The binder covers a patch of a CoA-binding domain-containing protein from the Terrabacteria group, where several loops run beside a helix. The loops offer backbone groups for hydrogen bonding and a positively charged arginine, while the helix presents an isoleucine and a tyrosine among basic side chains.

Target sequence: MSINLNQDDTAMREVLTQGRVIALVGYSNKPERASYQVGQFLRNVGYRVYPVNPAFTGIDGQSCYPNLTAIPEPIDIVNVFRRSEYLAEIVEEAIAVQAKTVWAQSGIFDAQAAEIALNGGLNIAMNCCIKIEYYRLNIPIHP

Starting design, a helical minibinder of 63 residues: RNAYEELYEEMMREFERRRREAEDDEDEYIKGMEQQMIKLFRYLKEQGKTPEEIALIFYYIMQ

The two are predicted to dock like this:
Amino acid sequence: MSINLNQDDTAMREVLTQGRVIALVGYSNKPERASYQVGQFLRNVGYRVYPVNPAFTGIDGQSCYPNLTAIPEPIDIVNVFRRSEYLAEIVEEAIAVQAKTVWAQSGIFDAQAAEIALNGGLNIAMNCCIKIEYYRLNIPIHP
Amino acid sequence: RNAYEELYEEMMREFERRRREAEDDEDEYIKGMEQQMIKLFRYLKEQGKTPEEIALIFYYIMQ
């Protein structure tokens, strides 16, 4: 059953605790950008992070993927750093690749995208930073 | 004034500074972060964390 994680700390804790593979959509290789900093955090606490940005081809010395389909393993969490108007299409892509959860970062919200996600079998979180929730929920470091 | 209030005010000053310095595409992110951090502060205090423990958590989140 798909869950709106913003309303369910137990489900949110389970998603963060059980998840291993994160696709980070809207990745930037600029150290001052939130998507870079959160991406480093997620790797530091033990997640496998696949950066996704169609403008990158891996030339910058980091593996980067043009879309979710290109990622070579099942995705637990699609972590979104794109503006709200792109969220629905990212949710559709996440459904198509059978990801488990879409997690839209602070300031990113689209009620229609959330409905699409829930109807498509995805858990959804919006307008919250995964780094902040990780600390709030006391998630253990992944081995 | 107690140490929790001093920490809360320091946090609010930091977010005010970041909002003043924000570029166009980060304004909504900083506002969202601020709201989440207020909720986190209240939660950690309710769970019995000391001001020093809360400050350390905020340090790691904010870098």
């Amino acid at each position: 059953m798909s869950i709106n994680l913003n309303q369910d700390d137990t489900a949110m804790r389970e998603v963060l605790t059980q998840g291993r593979v994160i696709a980070l959509v809207g990745y930037s290789n600029k150290p001052e950008r939130a998507s870079y900093q959160v991406g480093q955090f997620l790797r530091n606490v033990g997640y496998r992070v696949y950066p996704v940005n169609p403008a990158f081809t891996g030339i910058d010395g980091q593996s980067c993927y043009p879309n979710l389909t290109a990622i070579p393993e099942p995705i637990d969490i699609v972590n979104v750093f794109r503006r709200s108007e792109y969220l629905a299409e990212i949710v559709e892509e996440a459904i198509a690749v059978q990801a488990k959860t879409v997690w839209a970062q602070s300031g990113i919200f689209d009620a229609q995208a959330a409905e699409i996600a829930l109807n498509g079998g995805l858990n959804i979180a919006m307008n919250c930073c995964i780094k902040i929730e990780y600390y709030r929920l006391n998630i253990p470091i992944h081995p | 004034r107690n140490a929790y209030e001093e920490l809360y005010e320091e946090m609010m000053r930091e977010f005010e500074r970041r909002r003043r310095e924000a570029e166009d595409d980060e304004d909504e992110y900083i506002k969202g972060m601020e709201q989440q951090m207020i909720k986190l502060f209240r939660y950690l205090k309710e769970q019995g964390k000391t001001p020093e423990e809360i400050a350390l958590i905020f340090y790691y989140i904010m870098q």

All structures and binding outcomes here are computed predictions, and none has been checked by experiment. Replacements are always in the binder, and each design is built on the best design so far.

## Design 1: Q36L

Binder Q36, on helix 2, lies against target C128, C129 and I132 and hydrogen-bonds to E133 and the C129 backbone. With Q36L, the predicted hold on the target loosens, so glutamine stays. The variant has no reliable modelled position on the target. Leucine's side chain cannot form hydrogen bonds, which suggests that this site needs more than nonpolar contact.

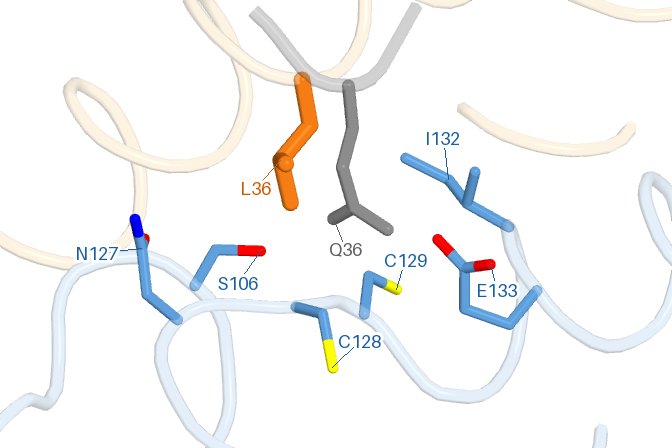
Q36L, with the old side chain in gray, the new one in orange and target residues, including C129, I132 and E133, in blue. Throughout, dashed lines are the polar contacts of just the one model drawn; the text counts only contacts that most of the models share.

## Design 2: I57T and Y60K

On binder helix 3, I57 and Y60 both rest against target Y135, and the Y60 backbone hydrogen-bonds to target K131. One would expect this variant to bind more tightly than the starting design, and both replacements are carried forward. K60 keeps both contacts, T57 only grazes Y135, and binder M33 loses contact with target C129. These changes do not explain the gain.

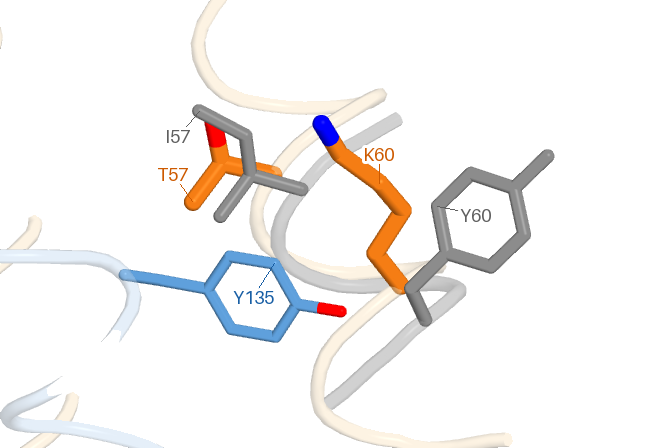
I57T and Y60K beside target Y135.

## Design 3: E26L, L40Y and I61T

Binder E26 forms a salt bridge with target R33 and a hydrogen bond to the target A34 backbone. L40 touches target R136, while I61 meets target I132 and Y135 and bonds through its backbone to K131. In prediction, the variant greatly underperforms the best design so far, and its placement is uncertain. The lost charge or the more polar residue at 61 could be responsible, but neither is tested alone.

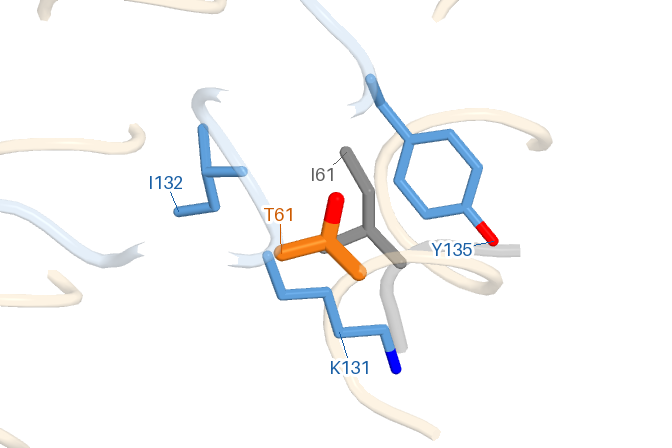
I61T with target K131, I132 and Y135.

## Design 4: M33F and Q36F

Binder M33 and Q36 both touch target I132, and Q36 now also hydrogen-bonds to target S106. With two phenylalanines, the binder is predicted to bind far less avidly. No dependable complex emerges. A ring at 36 removes the side-chain hydrogen bonds, as leucine does, which may account for the loss.

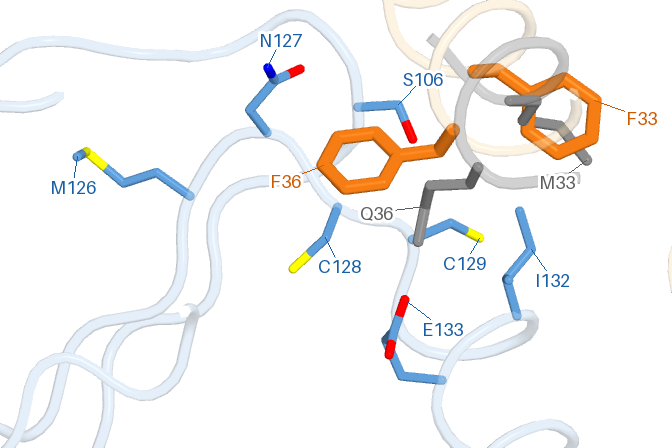
M33F and Q36F near target S106, C129, I132 and E133.

## Design 5: D25L and Q36E

Binder D25 pairs with target R33, and Q36 bonds to target S106, C129 and E133. The computed outcome is a large loss of engagement, with no well-defined binding arrangement. One replacement removes a salt bridge and the other brings an acid toward E133, so either could contribute.

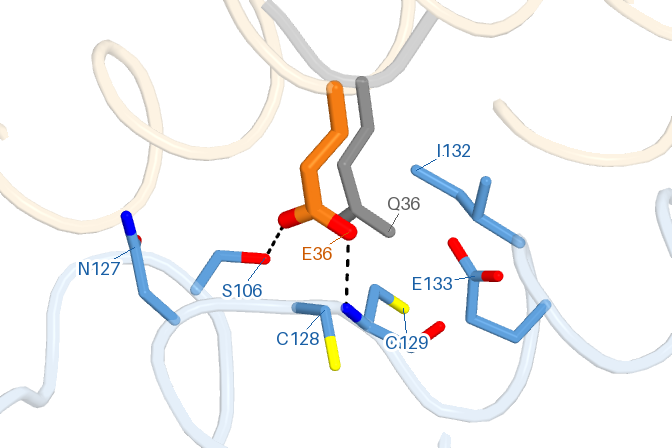
Q36E among target S106, C129, I132 and E133.

## Design 6: E26H, Q36S and Q63I

Binder E26 engages target R33 and A34, Q36 makes its hydrogen bonds around target C129, and the backbone of the terminal Q63 bonds to target K131. With these replacements, the modelled hold loosens sharply, and the binder cannot be placed with confidence. Serine may be too short to bridge glutamine's partners, and histidine lacks the negative charge that suits R33.

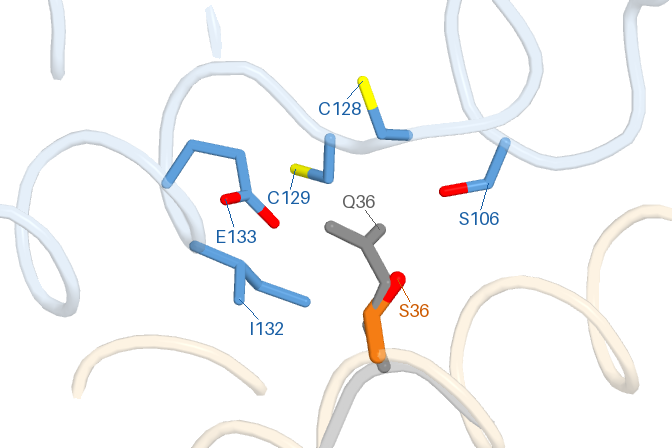
Q36S with target S106, C128, C129 and E133.

## Design 7: G32S, Y43F and I61L

Binder G32 brushes target S106, Y43 lies along target R136, and I61 sits against target I132 and Y135. One would expect this variant to bind more weakly than the best design so far. Its contacts cannot be read reliably. The changes are chemically modest, so at least one of these positions appears sensitive to fine details of the side chain.

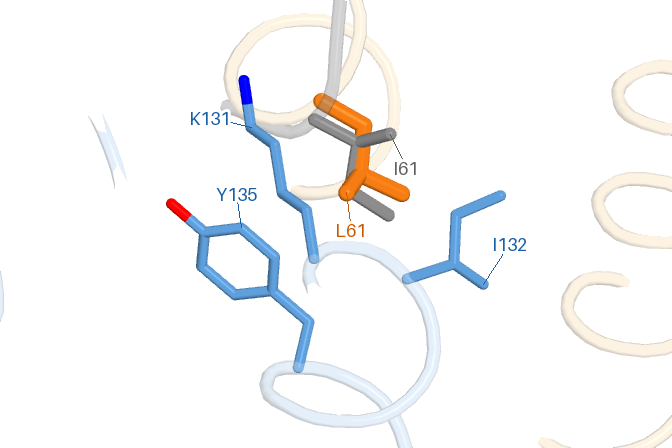
I61L beside target K131, I132 and Y135.

## Design 8: Y29R, M37Q and I61V

Binder Y29 covers target A34 and S106, while M37 and I61 both contact target I132. The variant's predicted binding falls far short of the best design so far, without a trustworthy docked structure. All three replacements reduce nonpolar surface, plausibly weakening packing on both the target's loops and its helix.

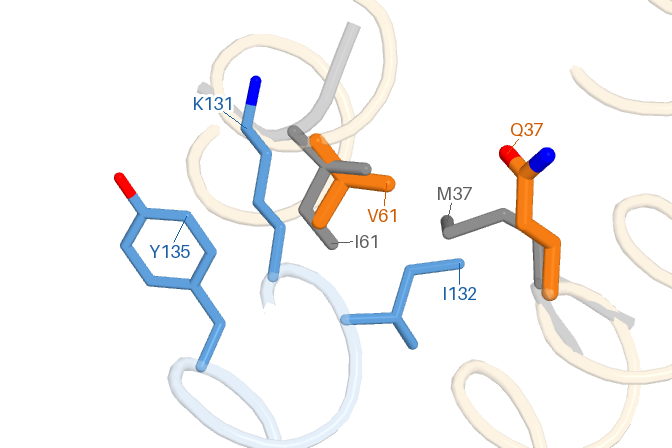
M37Q and I61V near target K131, I132 and Y135.

## Design 9: Q36F, Y43Q and K60D

Binder Q36 bonds to target S106, C129 and E133, Y43 touches target R136, and K60 meets target K131 and Y135. With these replacements, the binder is expected to bind much less avidly. Where it would sit is unclear. Lost hydrogen bonding at 36 is again a likely factor, although the other changes may add to it.

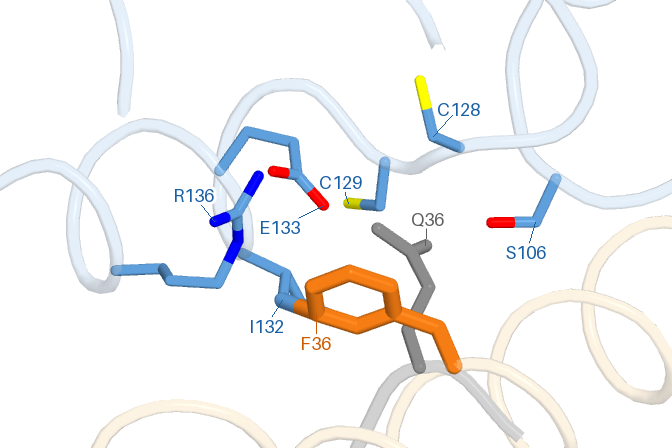
Q36F with target S106, C129, I132 and R136.

## Design 10: Q36E and K60L

Binder Q36 has target E133 among its hydrogen-bond partners, and K60 leans on target Y135. The predicted outcome is essentially no change, and neither replacement is kept. E36 retains the bonds to target S106 and the C129 backbone but puts a like charge near E133, while L60 preserves lysine's contacts. Glutamate can therefore be tolerated, which casts suspicion on D25L in design 5, unless K60L compensates here.

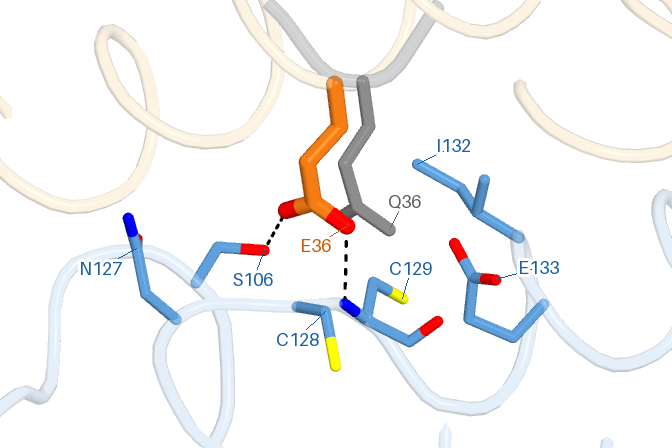
Q36E beside target S106, C129 and E133.

## Design 11: Q36N

Binder Q36, bonded to target S106, E133 and the C129 backbone, is shortened by one methylene while keeping its amide. With Q36N, the predicted hold tightens greatly, and this becomes the best design so far.

N36 keeps the bonds to target S106 and C129, gives up E133 and gains a bond to the target N127 backbone. Binder M33 gains contact with target S106 and C129, and L40 with target I132, although E26 loses its salt bridge to target R33. The shorter amide probably fits the loop backbone better and lets helix 2 settle closer.

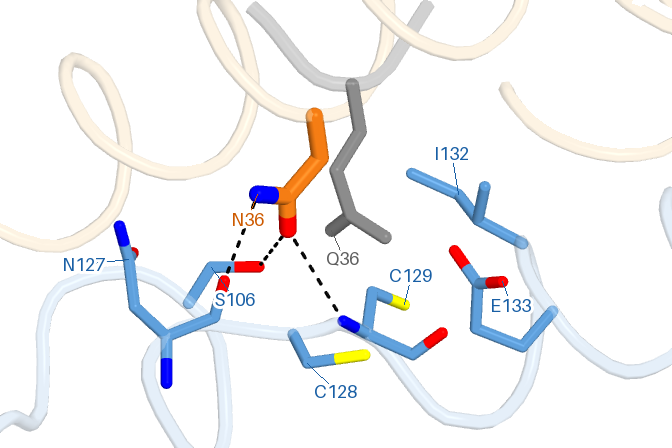
Q36N among target S106, N127, C129 and I132.

## Design 12: I61W

Binder I61 nestles against target I132 and Y135, with its backbone bonded to target K131. One would expect the tryptophan variant to bind far more weakly than the best design so far. No reliable placement remains, and the large ring probably does not fit. Since the designs carrying threonine, leucine and valine also lose ground, isoleucine's particular shape may matter.

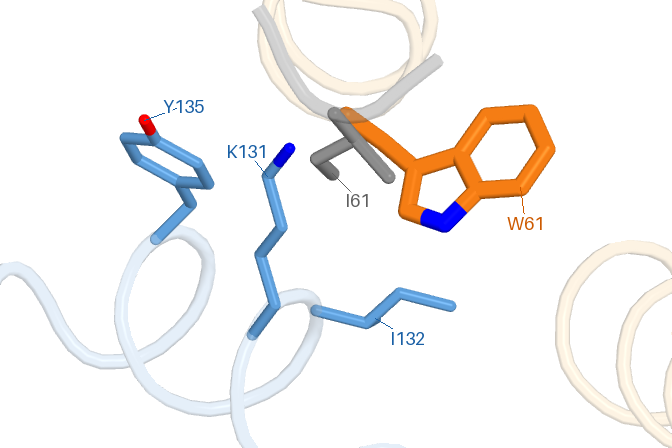
I61W with target K131, I132 and Y135.

## Design 13: Y29N, Y43Q and T57A

Binder Y29 lies over target A34 and S106, Y43 meets target R136, and T57 skims target Y135. The variant's modelled binding underperforms the best design so far. N29 bonds to the S106 backbone, but Q43 hardly reaches R136 and A57 has no lasting contact. Binder E23 pairs with target R33 while approaching the like-charged target E32. The new polar contacts apparently do not repay the lost aromatic packing.

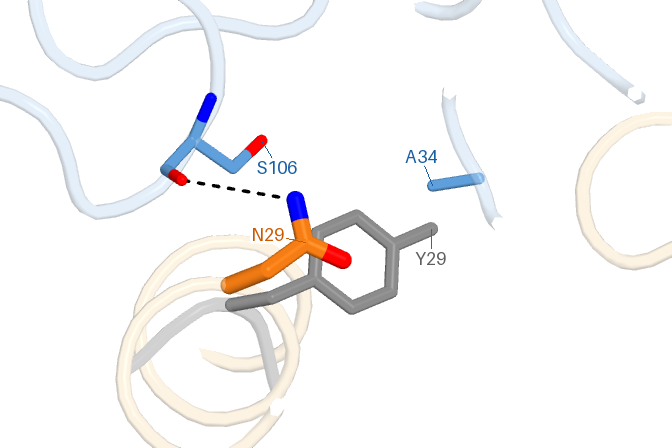
Y29N beside target A34 and S106.

## Design 14: G32A, Y43W and Q47R

Binder G32 lightly touches target S106, G107 and N127, Y43 rests on target R136, and Q47 has no steady partner. With these replacements, the binder is predicted to bind more avidly, and all three are kept. A32 presses against S106, W43 stays on R136, and R47 remains free. Binder E26 regains its bonds to target R33 and A34, while a few contacts lapse, including that of N36 with target I132. The added methyl and broader ring may improve packing, but their effects cannot be separated.

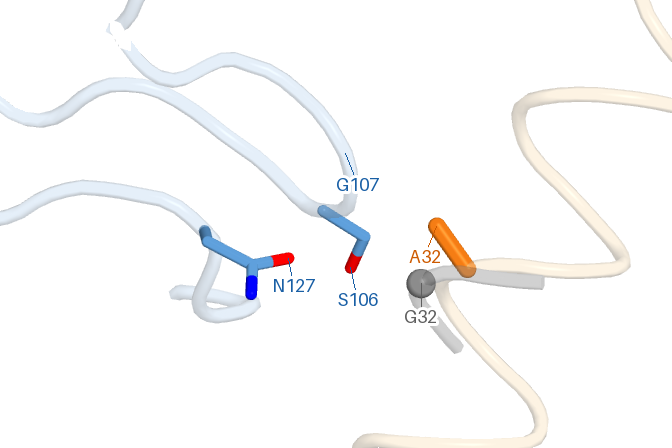
G32A near target S106, G107 and N127.

## Design 15: N36D and K60L

Binder N36 bonds to target S106 and the N127 and C129 backbones, and K60 touches target Y135. The computed outcome is a large loss. D36 keeps S106 and touches target I132 but loses both backbone bonds, and binder E26 lets go of target R33 and A34. L60 still meets Y135. Aspartate is the likelier cause because, unlike asparagine, it cannot donate a hydrogen bond to a backbone carbonyl, and it lacks glutamate's reach.

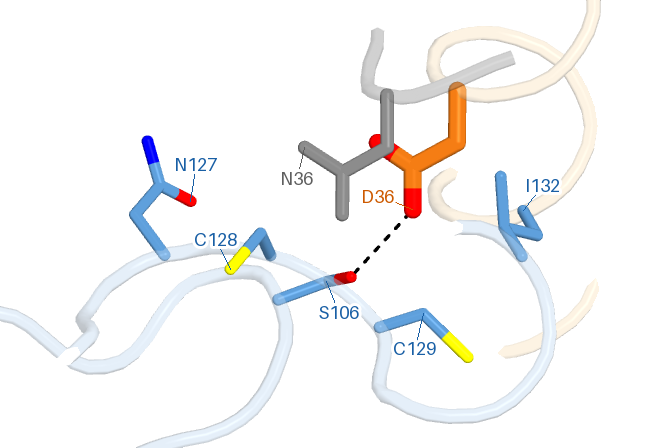
N36D with target S106, N127, C129 and I132.

## Design 16: A32S, M37F and I61W

Binder A32 contacts target S106, while M37 and I61 share target I132. With these replacements, the predicted hold loosens greatly, leaving no credible bound arrangement. I61W alone is very costly in design 12 and could suffice here, so little can be inferred about the other two.

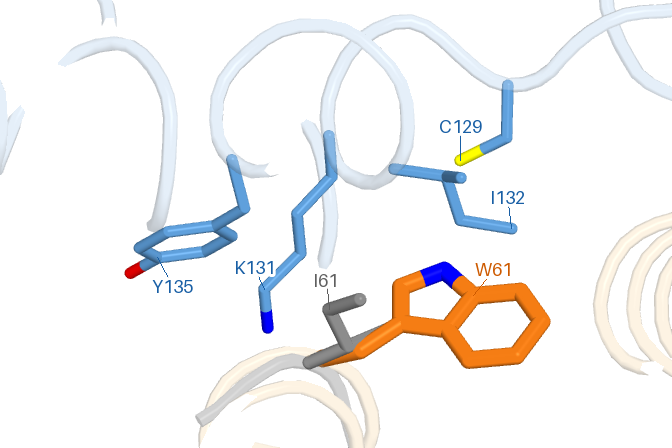
I61W, with the variant laid onto the earlier design's pose, near target C129, K131, I132 and Y135.

## Design 17: M12L, D27R and M62L

Binder M12, D27 and M62 sit on helices 1, 2 and 3 respectively, and none makes sustained contact with the target. One would expect this variant to bind more tightly than the best design so far, and its replacements are carried forward. The new residues also lack steady target contacts, so the interface offers no explanation. An effect on the binder's own fold is possible.

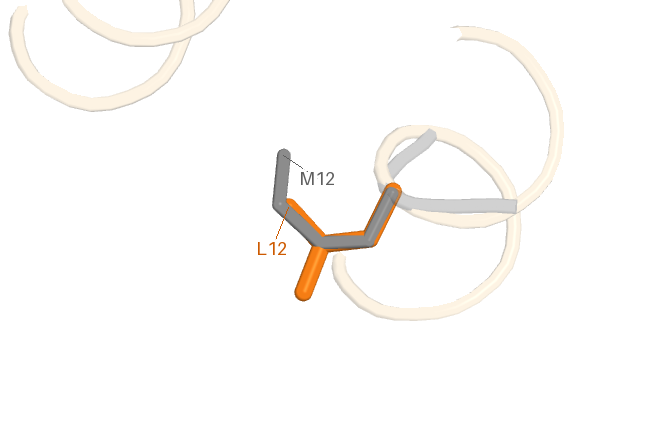
M12L, with no target residue close enough to be drawn.

## Design 18: F15L, N36Q and W43Y

Binder F15, on helix 1, has no steady target partner, N36 bonds to target S106, N127 and C129, and W43 lies on target R136. The variant's predicted binding drops far below the best design so far. L15 stays off the interface and Y43 keeps R136, but Q36 lacks the N127 bond and binder M33 loses target I132. This agrees with a preference for the shorter amide, though F15L could also disturb the fold.

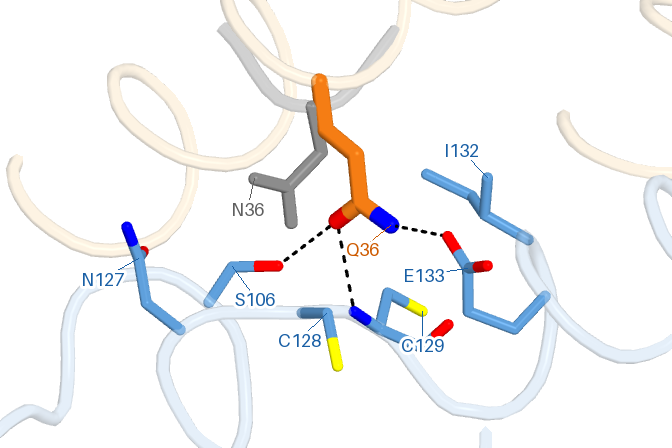
N36Q among target S106, N127, C128 and C129.

## Design 19: D25E, M33F and W43Y

Binder D25 pairs with target R33, M33 touches target I132, and W43 meets target R136. With these replacements, the binder is expected to bind much as before, and they are not kept. All three contacts persist, and F33 also reaches target C129. Each position seems to accept related chemistry, which points to Q36F as the likelier problem in design 4.

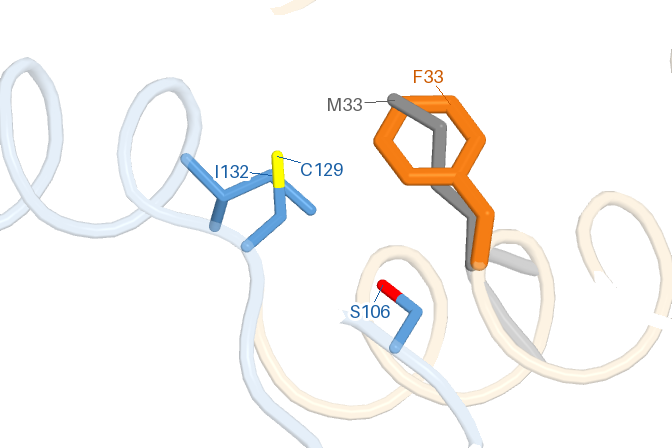
M33F beside target S106, C129 and I132.

## What the target wants from a binder

The best design overall is design 17, predicted to bind far better than the start and modelled with a confident interface. It carries M12L, D27R, G32A, Q36N, Y43W, Q47R, I57T, Y60K and M62L.

Final sequence: RNAYEELYEEMLREFERRRREAEDDEREYIKAMEQNMIKLFRWLKERGKTPEEIALTFYKILQ

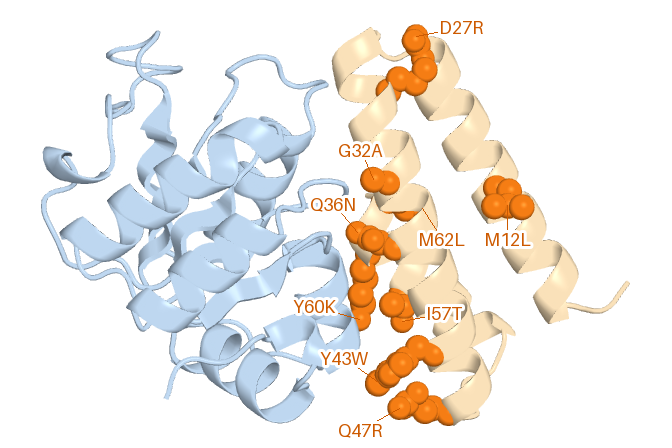
The whole final complex, with the target in pale blue, the binder in pale orange and side chains that differ from the start as orange spheres.

Most clearly, the predictions favor asparagine at binder position 36, where a short amide bonds to target S106 and the N127 and C129 backbones. Around it they favor nonpolar cover for target I132 from binder M33, M37, L40 and I61, with phenylalanine apparently acceptable at 33. Binder I61 and K60 also cover target Y135.

On the weaker evidence of combined replacements, they favor tyrosine at binder position 29 over target A34, F81 and S106, alanine at 32 against target S106, and an aromatic ring at 43 along target R136. The acidic binder residues E23, D25 and E26 complement target R33.

The predictions argue against a nonpolar side chain or aspartate at binder position 36, and against replacing I61, especially with tryptophan. Designs that remove the acid at 25 or 26, or trade the rings at 29 and 43 for polar side chains, are also predicted to bind more weakly.